An aspartate on a short helix of a bacterial thioesterase domain-containing protein marks the site considered here, with a proline, a valine and a phenylalanine providing nonpolar surface nearby. The binder is a 91-residue miniprotein that meets this target with two helices. All structures and binding outcomes described here are computed, not measured.

Target sequence: MQVDENVREAVDKLFESAVPNISDVLGITFELLSRDEVVATMPVDGRTHQPFGILHGGASVVLAETVCSVAGYLNVDYKTQAAVGLEINANHVRPVRSGIVRATARPLHKGASTQLWDIRITDERGRLVCVSRCTLAVIKKK

Starting binder: SSRAERELAAAMVDNLKSNLRALKATDIRVDVRPHPDDPELLVVKVSWRAGGKTYRAEFDVKAADPNRVIYSAAAHAKKAYFKAEKEAREQ

Backbone model:
Amino acid sequence: MQVDENVREAVDKLFESAVPNISDVLGITFELLSRDEVVATMPVDGRTHQPFGILHGGASVVLAETVCSVAGYLNVDYKTQAAVGLEINANHVRPVRSGIVRATARPLHKGASTQLWDIRITDERGRLVCVSRCTLAVIKKK
Amino acid sequence: SSRAERELAAAMVDNLKSNLRALKATDIRVDVRPHPDDPELLVVKVSWRAGGKTYRAEFDVKAADPNRVIYSAAAHAKKAYFKAEKEAREQ
Repeated sequence: MQVDENVREAVDKLFESAVPNISDVLGITFELLSRDEVVATMPVDGRTHQPFGILHGGASVVLAETVCSVAGYLNVDYKTQAAVGLEINANHVRPVRSGIVRATARPLHKGASTQLWDIRITDERGRLVCVSRCTLAVIKKK
Repeated sequence: SSRAERELAAAMVDNLKSNLRALKATDIRVDVRPHPDDPELLVVKVSWRAGGKTYRAEFDVKAADPNRVIYSAAAHAKKAYFKAEKEAREQ
């Protein structure tokens, strides 16, 4: 796992404070954590299959929202702010039966109150599996 | 039943190993036993290799919901992995 130094403290806090969550269920694992790029993988197996044995489109959306939520967290002051999901959409363009998928989140807009992220999910050969857009709201913590 | 308990332990171990393998951990060994003092707890002992070193962790998980205990064990193991990684980095 690669972590940029300017987000090191926030990443350490994220992992120290994490409770059991959906990434533990689906096997989602981060590869790159930075302000402008977040990369994670997810296995394609019985945990993430739809009933006919291909990657569930909803599992891809969980992966997309996961990388987006972490990217948002790395772009706010986590001590006083949160980045929370507002909207996500996805287009599923390639079936996958096995192996892993890799999601890459990159910013389209980083505003004071909103962020917009572009997420591309690819198979092991780099072919496009899903394209997603995710909007986050930046709010004050209470 | 004894069969149901063995099946739960096997599923927990498989899911935990899968999560650590995705982090590039190797030689993963897992032991799951009932907690000696609390019937609602399971004791999980895990060891793995990463960066040429062997690491160990021990933690308790609640057995109240079989499905929740499986992913809770994976979460605790990943948290121990990241703690060990941070400590290695700060040394």

The aspartate is target Asp24. At the start, Asn19 on the binder's first helix hydrogen-bonds to its backbone, while Lys78 on the second helix forms a salt bridge with its side chain. The second helix continues past target Phe15 toward Asp12 and Arg8. Each step makes one mutation in the reference, the best binder so far, which is initially the starting design.

## Step 1: position 22

With glycine in place of Ala22, predicted affinity is much higher. The alanine, on the first helix, rests against target Thr29, whereas the glycine backbone hydrogen-bonds to Thr29 and to the backbone of target Met1. Binder Ser18 and Asn19 also gain contacts, although some others are lost. Removing the methyl group probably lets the helix settle closer. This design becomes the reference.

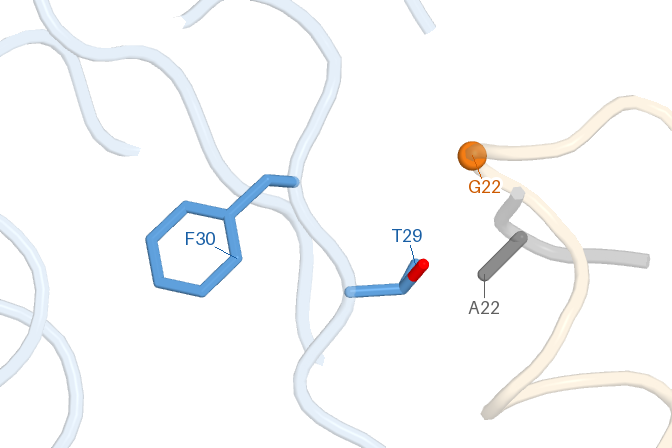
Glycine (orange) in place of Ala22 (gray) near target Thr29 and Phe30 (blue), with the old binder laid onto the new pose. Throughout, dashed lines are the polar contacts of just the one model drawn; the text counts only contacts that most of the models share.

## Step 2: position 45

Glutamate in place of Lys45 leaves predicted affinity about the same. The position lies on a binder strand, and neither side chain keeps a contact with the target, which may be why reversing the charge matters so little. The reference retains lysine.

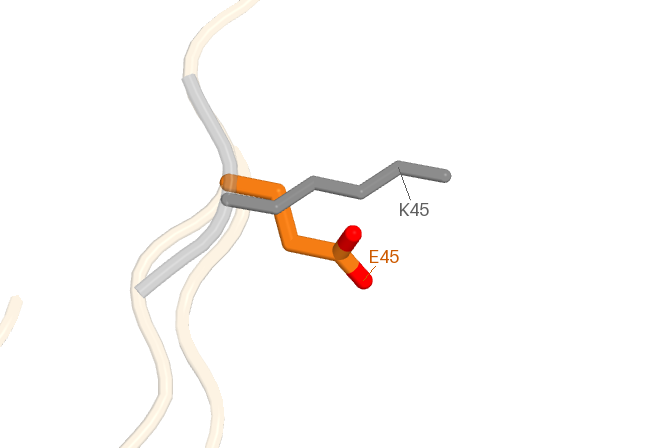
Glutamate in place of Lys45, with no target residue close enough to be drawn.

## Step 3: position 74

Serine in place of Ala74 is expected to reduce affinity greatly. The alanine, on the second helix, lies against target Asp24, and with serine the binder can no longer be placed reliably. A hydroxyl may be hard to accommodate in this close contact, but there are no dependable new contacts to confirm that. Alanine stays.

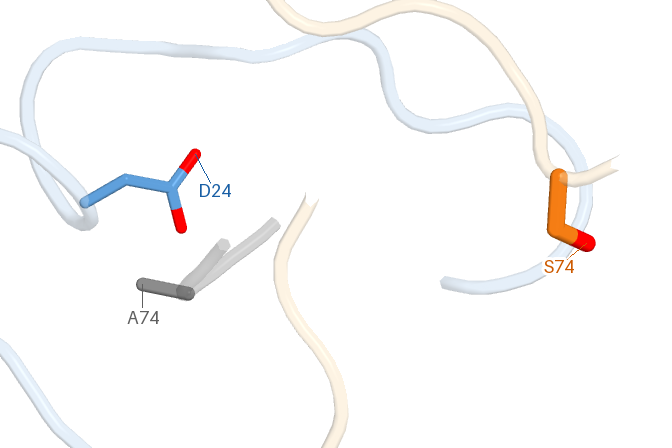
Serine in place of Ala74 beside target Asp24, with the variant laid onto the earlier pose.

## Step 4: position 86

For phenylalanine in place of Lys86, the predicted effect is strongly negative. The lysine, late in the second helix, touches target Asp12. The phenylalanine instead meets target Met1, Gln2, Val3 and Arg8, and its backbone hydrogen-bonds to Arg8. The binder shifts: its Arg21 gains a salt bridge with target Asp45, but its Ser18 loses target Pro43 and Arg47. The new contacts apparently do not make up for the arrangement they displace, and the mutation is dropped.

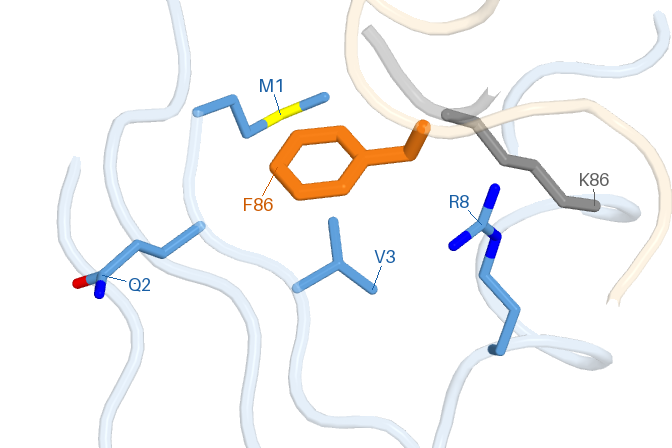
Phenylalanine in place of Lys86 among target Met1, Gln2, Val3 and Arg8, with the old binder laid onto the new pose.

## Step 5: position 74

Arginine in place of Ala74 gives much lower predicted affinity. Alanine's contact with target Asp24 gives way to an uncertain binding geometry. Although arginine can pair with aspartate, it probably lacks room here. Together with the serine result, this suggests a need for a side chain that is both small and nonpolar, and the reference keeps one.

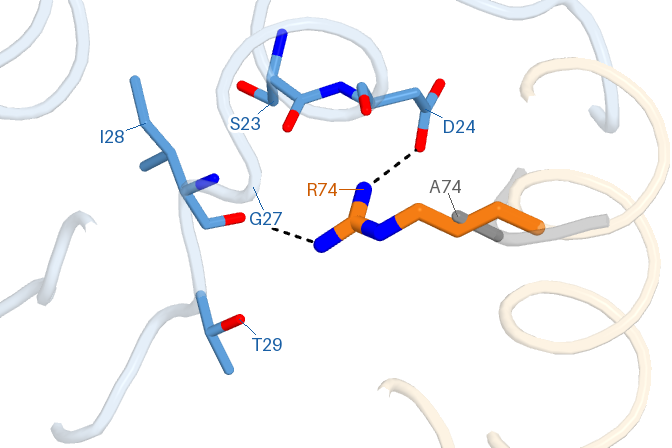
Arginine in place of Ala74 near target Ser23, Asp24, Gly27, Ile28 and Thr29.

## Step 6: position 82

With glutamine in place of Phe82, the predicted effect is large and negative. The ring reaches from the second helix to a nonpolar patch formed by target Met1, Val11 and Phe15. Glutamine touches only Phe15, and binder Leu23 also loses target Met1. A polar amide seems to be poor cover for this patch, so phenylalanine remains.

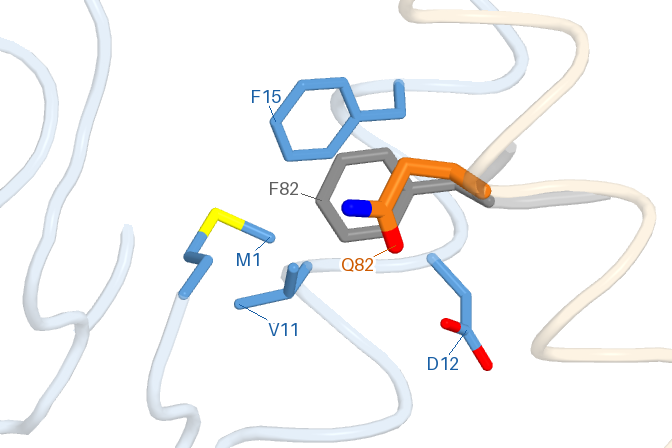
Glutamine in place of Phe82 near target Met1, Val11, Asp12 and Phe15.

## Step 7: position 78

Arginine in place of Lys78 has an essentially neutral predicted effect. Both residues lie against target Phe15 and form a salt bridge with Asp24. The lysine's hydrogen bond to the backbone of target Ile28 disappears, while binder Ala75 and His76 gain contact with target Ala18. Either long, positive side chain appears to serve, and the reference is unchanged.

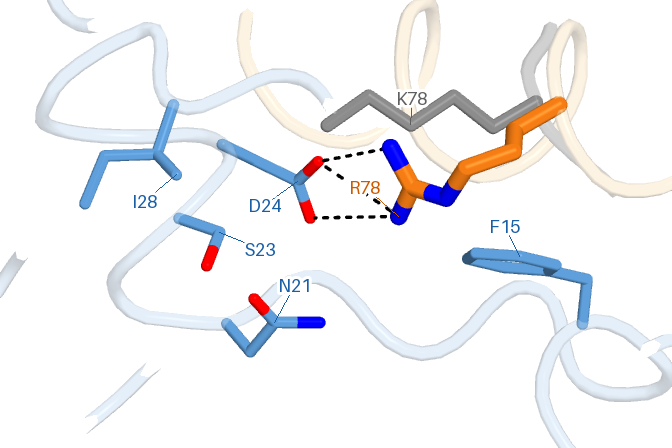
Arginine in place of Lys78 near target Phe15, Asp24 and Ile28.

## Step 8: position 19

Aspartate in place of Asn19 is expected to reduce affinity sharply. The asparagine hydrogen-bonds to the backbone of target Asp24 and fits against Asp24 and Gly27. The variant yields no trustworthy complex. Aspartate has a similar shape but cannot donate a side-chain hydrogen bond, and its charge would sit near that of Asp24. Either difference could be responsible, and asparagine is kept.

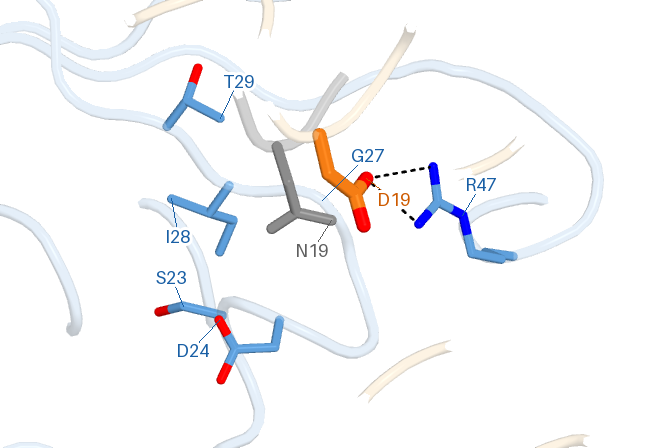
Aspartate in place of Asn19 near target Asp24, Gly27, Thr29 and Arg47.

## Step 9: position 78

With serine in place of Lys78, predicted affinity is far lower. Serine still touches target Phe15, but loses the salt bridge with Asp24 and the hydrogen bond to Ile28. Since arginine gives up that hydrogen bond at no evident cost, the salt bridge is probably the more important loss. Lysine stays.

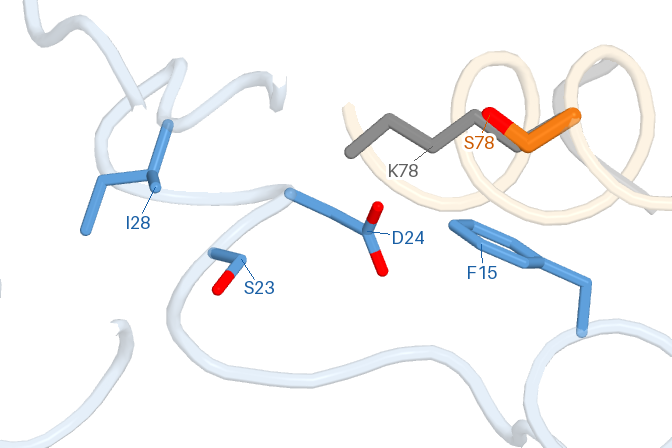
Serine in place of Lys78 near target Phe15, Ser23, Asp24 and Ile28.

## Step 10: position 89

Tyrosine in place of Arg89 has a strongly negative predicted effect. Near the end of the second helix, the arginine forms a salt bridge with target Asp12 and lies against target Arg8 despite their like charges. With tyrosine, the binder's placement becomes uncertain. Losing the salt bridge may outweigh any relief from repulsion, and the mutation is not carried forward.

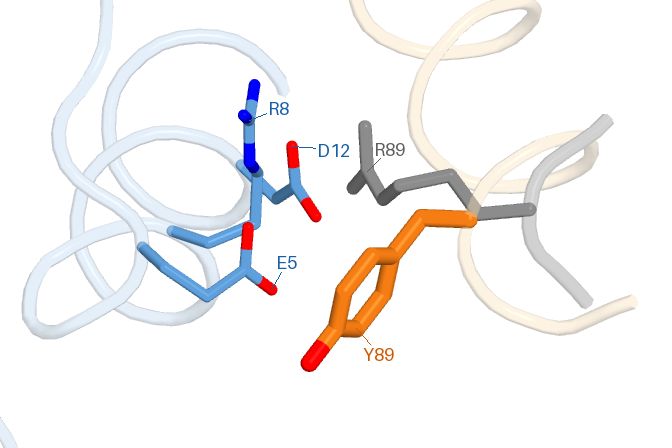
Tyrosine in place of Arg89 near target Glu5, Arg8 and Asp12, with the variant laid onto the earlier pose.

## Step 11: position 75

Serine in place of Ala75 is expected to enhance affinity. The alanine, on the second helix, touches target Pro20. Serine keeps that contact, reaches target Ala18 and hydrogen-bonds to its backbone, while binder Lys79 gives up its own bond there. Among other adjustments, binder Arg68 meets target Pro20 and binder His76 meets Ala18. The loop backbone seems to offer a well-placed partner for a small hydroxyl. This design, with Gly22 and Ser75, becomes the reference.

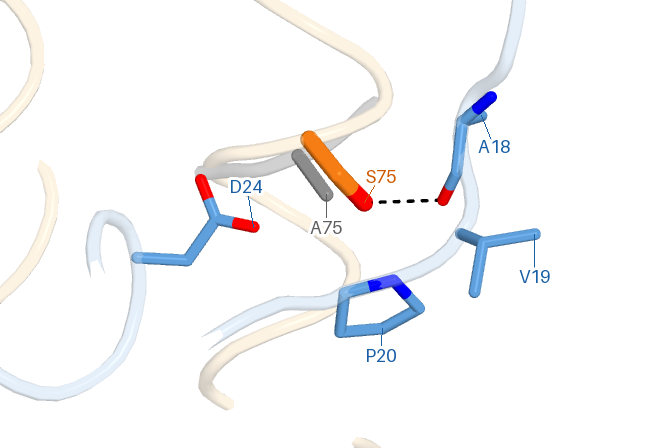
Serine in place of Ala75 near target Ala18, Val19, Pro20 and Asp24.

## Step 12: position 76

Asparagine in place of His76 makes predicted affinity much lower. The histidine, on the second helix, leans on target Ala18, whereas asparagine holds no lasting contact. The binder shifts, and its Asn19 loses both its packing against target Asp24 and its backbone hydrogen bond to target Thr29. The cost may come from this wider disturbance. Histidine is retained.

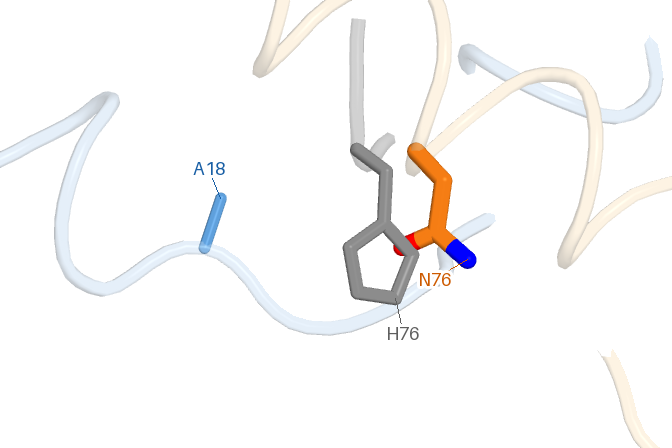
Asparagine in place of His76 near target Ala18.

## Step 13: position 18

For glutamate in place of Ser18, the predicted effect is negative. From the first helix, the serine touches target Pro43 and hydrogen-bonds to target Arg47. Glutamate keeps only the Pro43 contact and forms no salt bridge with the arginine. It may be too long to present its charge in the right place, and serine stays.

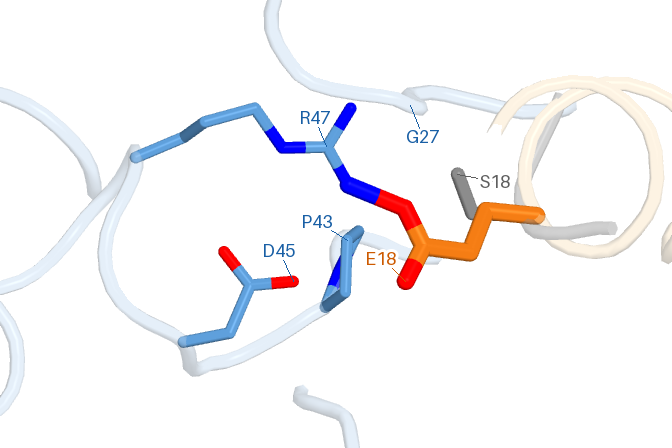
Glutamate in place of Ser18 near target Gly27, Pro43, Asp45 and Arg47.

## Step 14: position 76

With isoleucine in place of His76, predicted affinity hardly changes. Isoleucine only grazes target Ala18, where histidine rests against it, and binder Arg68 loses target Pro20. Neither contact therefore appears to contribute much. The reference stands.

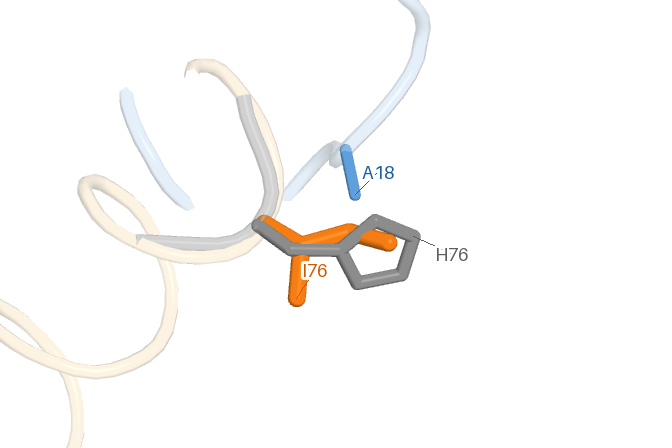
Isoleucine in place of His76 near target Ala18.

## Step 15: position 76

Glutamine in place of His76 is expected to leave affinity about the same. It preserves the contact with target Ala18, perhaps because it reaches farther than asparagine. Yet isoleucine is tolerated with very little contact, so Ala18 alone does not explain the asparagine result. The reference keeps histidine.

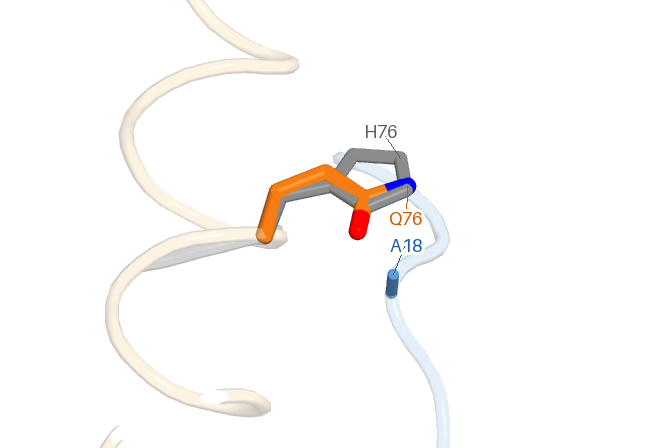
Glutamine in place of His76 near target Ala18.

## Step 16: position 89

Glutamate in place of Arg89 lowers predicted affinity. It trades the salt bridge with target Asp12 for one with target Arg8. Other polar contacts appear, but binder Ser18 loses its hydrogen bond to target Arg47, and binder Gly22 its bond to target Met1. The new pairing may compensate in part, which would fit a smaller penalty than tyrosine's. Arginine remains.

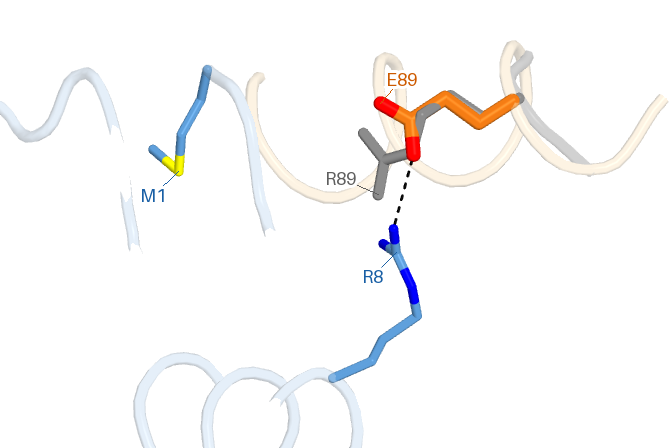
Glutamate in place of Arg89 near target Met1 and Arg8, with the old binder laid onto the new pose.

## Step 17: position 16

With alanine in place of Leu16, the predicted effect is strongly negative. Neither residue is in steady contact with the target, so direct interactions do not explain the result. Elsewhere, contacts rearrange, and binder Asn15 loses its hydrogen bond to target Arg47. Leucine may support the first helix within the binder's own fold, and it is kept.

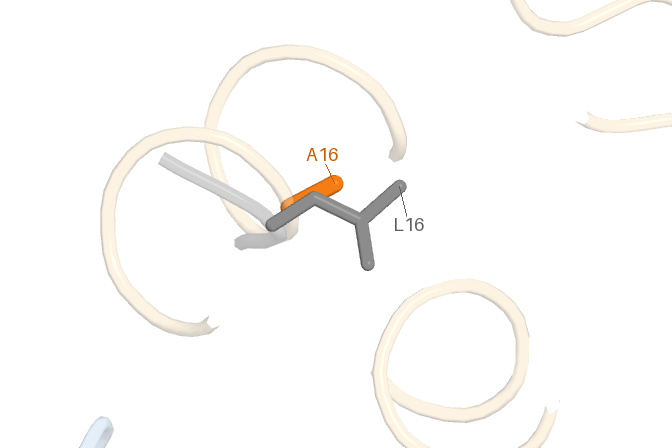
Alanine in place of Leu16, with no target residue close enough to be drawn.

## Step 18: position 19

Alanine in place of Asn19 is expected to reduce affinity greatly. It removes the amide that bonds to the backbone of target Asp24, and no reliable binding mode emerges. Because neutral alanine fares poorly just as aspartate does, charge repulsion cannot account for both results. The amide itself seems necessary, and asparagine stays.

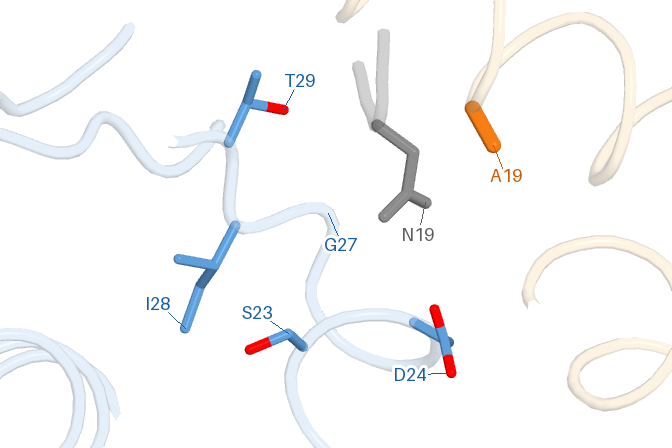
Alanine in place of Asn19 near target Ser23, Asp24, Gly27, Ile28 and Thr29.

## Step 19: position 71

With arginine in place of Tyr71, predicted affinity is lower. The tyrosine, early in the second helix, covers target Asp24 and Val25. Arginine touches only Val25 and makes no salt bridge with Asp24, while binder Asn15 loses its hydrogen bond to target Arg47. A broad ring probably suits this surface better than a flexible, charged chain. Tyrosine is retained.

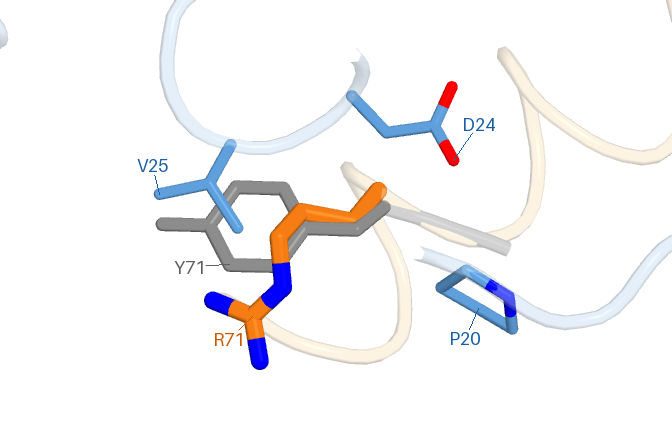
Arginine in place of Tyr71 near target Pro20, Asp24 and Val25.

## What the predictions favor

The best design is that of step 11, with glycine in place of Ala22 and serine in place of Ala75. Its predicted affinity is much higher than the starting binder's, and its interface is modelled with confidence.

Final binder: SSRAERELAAAMVDNLKSNLRGLKATDIRVDVRPHPDDPELLVVKVSWRAGGKTYRAEFDVKAADPNRVIYSAASHAKKAYFKAEKEAREQ

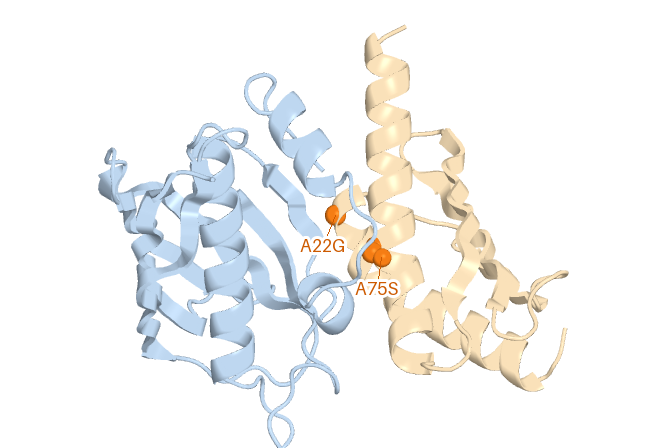
The whole final complex, with the target in pale blue, the binder in pale orange and the changed residues, Gly22 and Ser75, as orange spheres.

The predictions favor a binder that surrounds target Asp24 with an amide at position 19, an aromatic ring at 71, a small nonpolar side chain at 74 and lysine or arginine at 78. Small residues are preferred nearby: glycine at 22 against target Thr29, serine at 75 for the backbone of target Ala18, and serine at 18 for target Arg47. Farther along the second helix, the favored residues are phenylalanine at 82 for the nonpolar patch around target Phe15, and lysine at 86 and arginine at 89 beside target Asp12.

Binder position 45 tolerates a charge reversal, and position 76 accepts histidine, glutamine or isoleucine, though not asparagine. The predictions argue against trimming binder Leu16, even though it has no steady target contact, and against replacing the rings at 71 and 82 with flexible polar side chains. They also discourage adding a charge merely because an opposite one lies nearby on the target: glutamate at 18 and arginine at 71 or 74 are all expected to reduce affinity.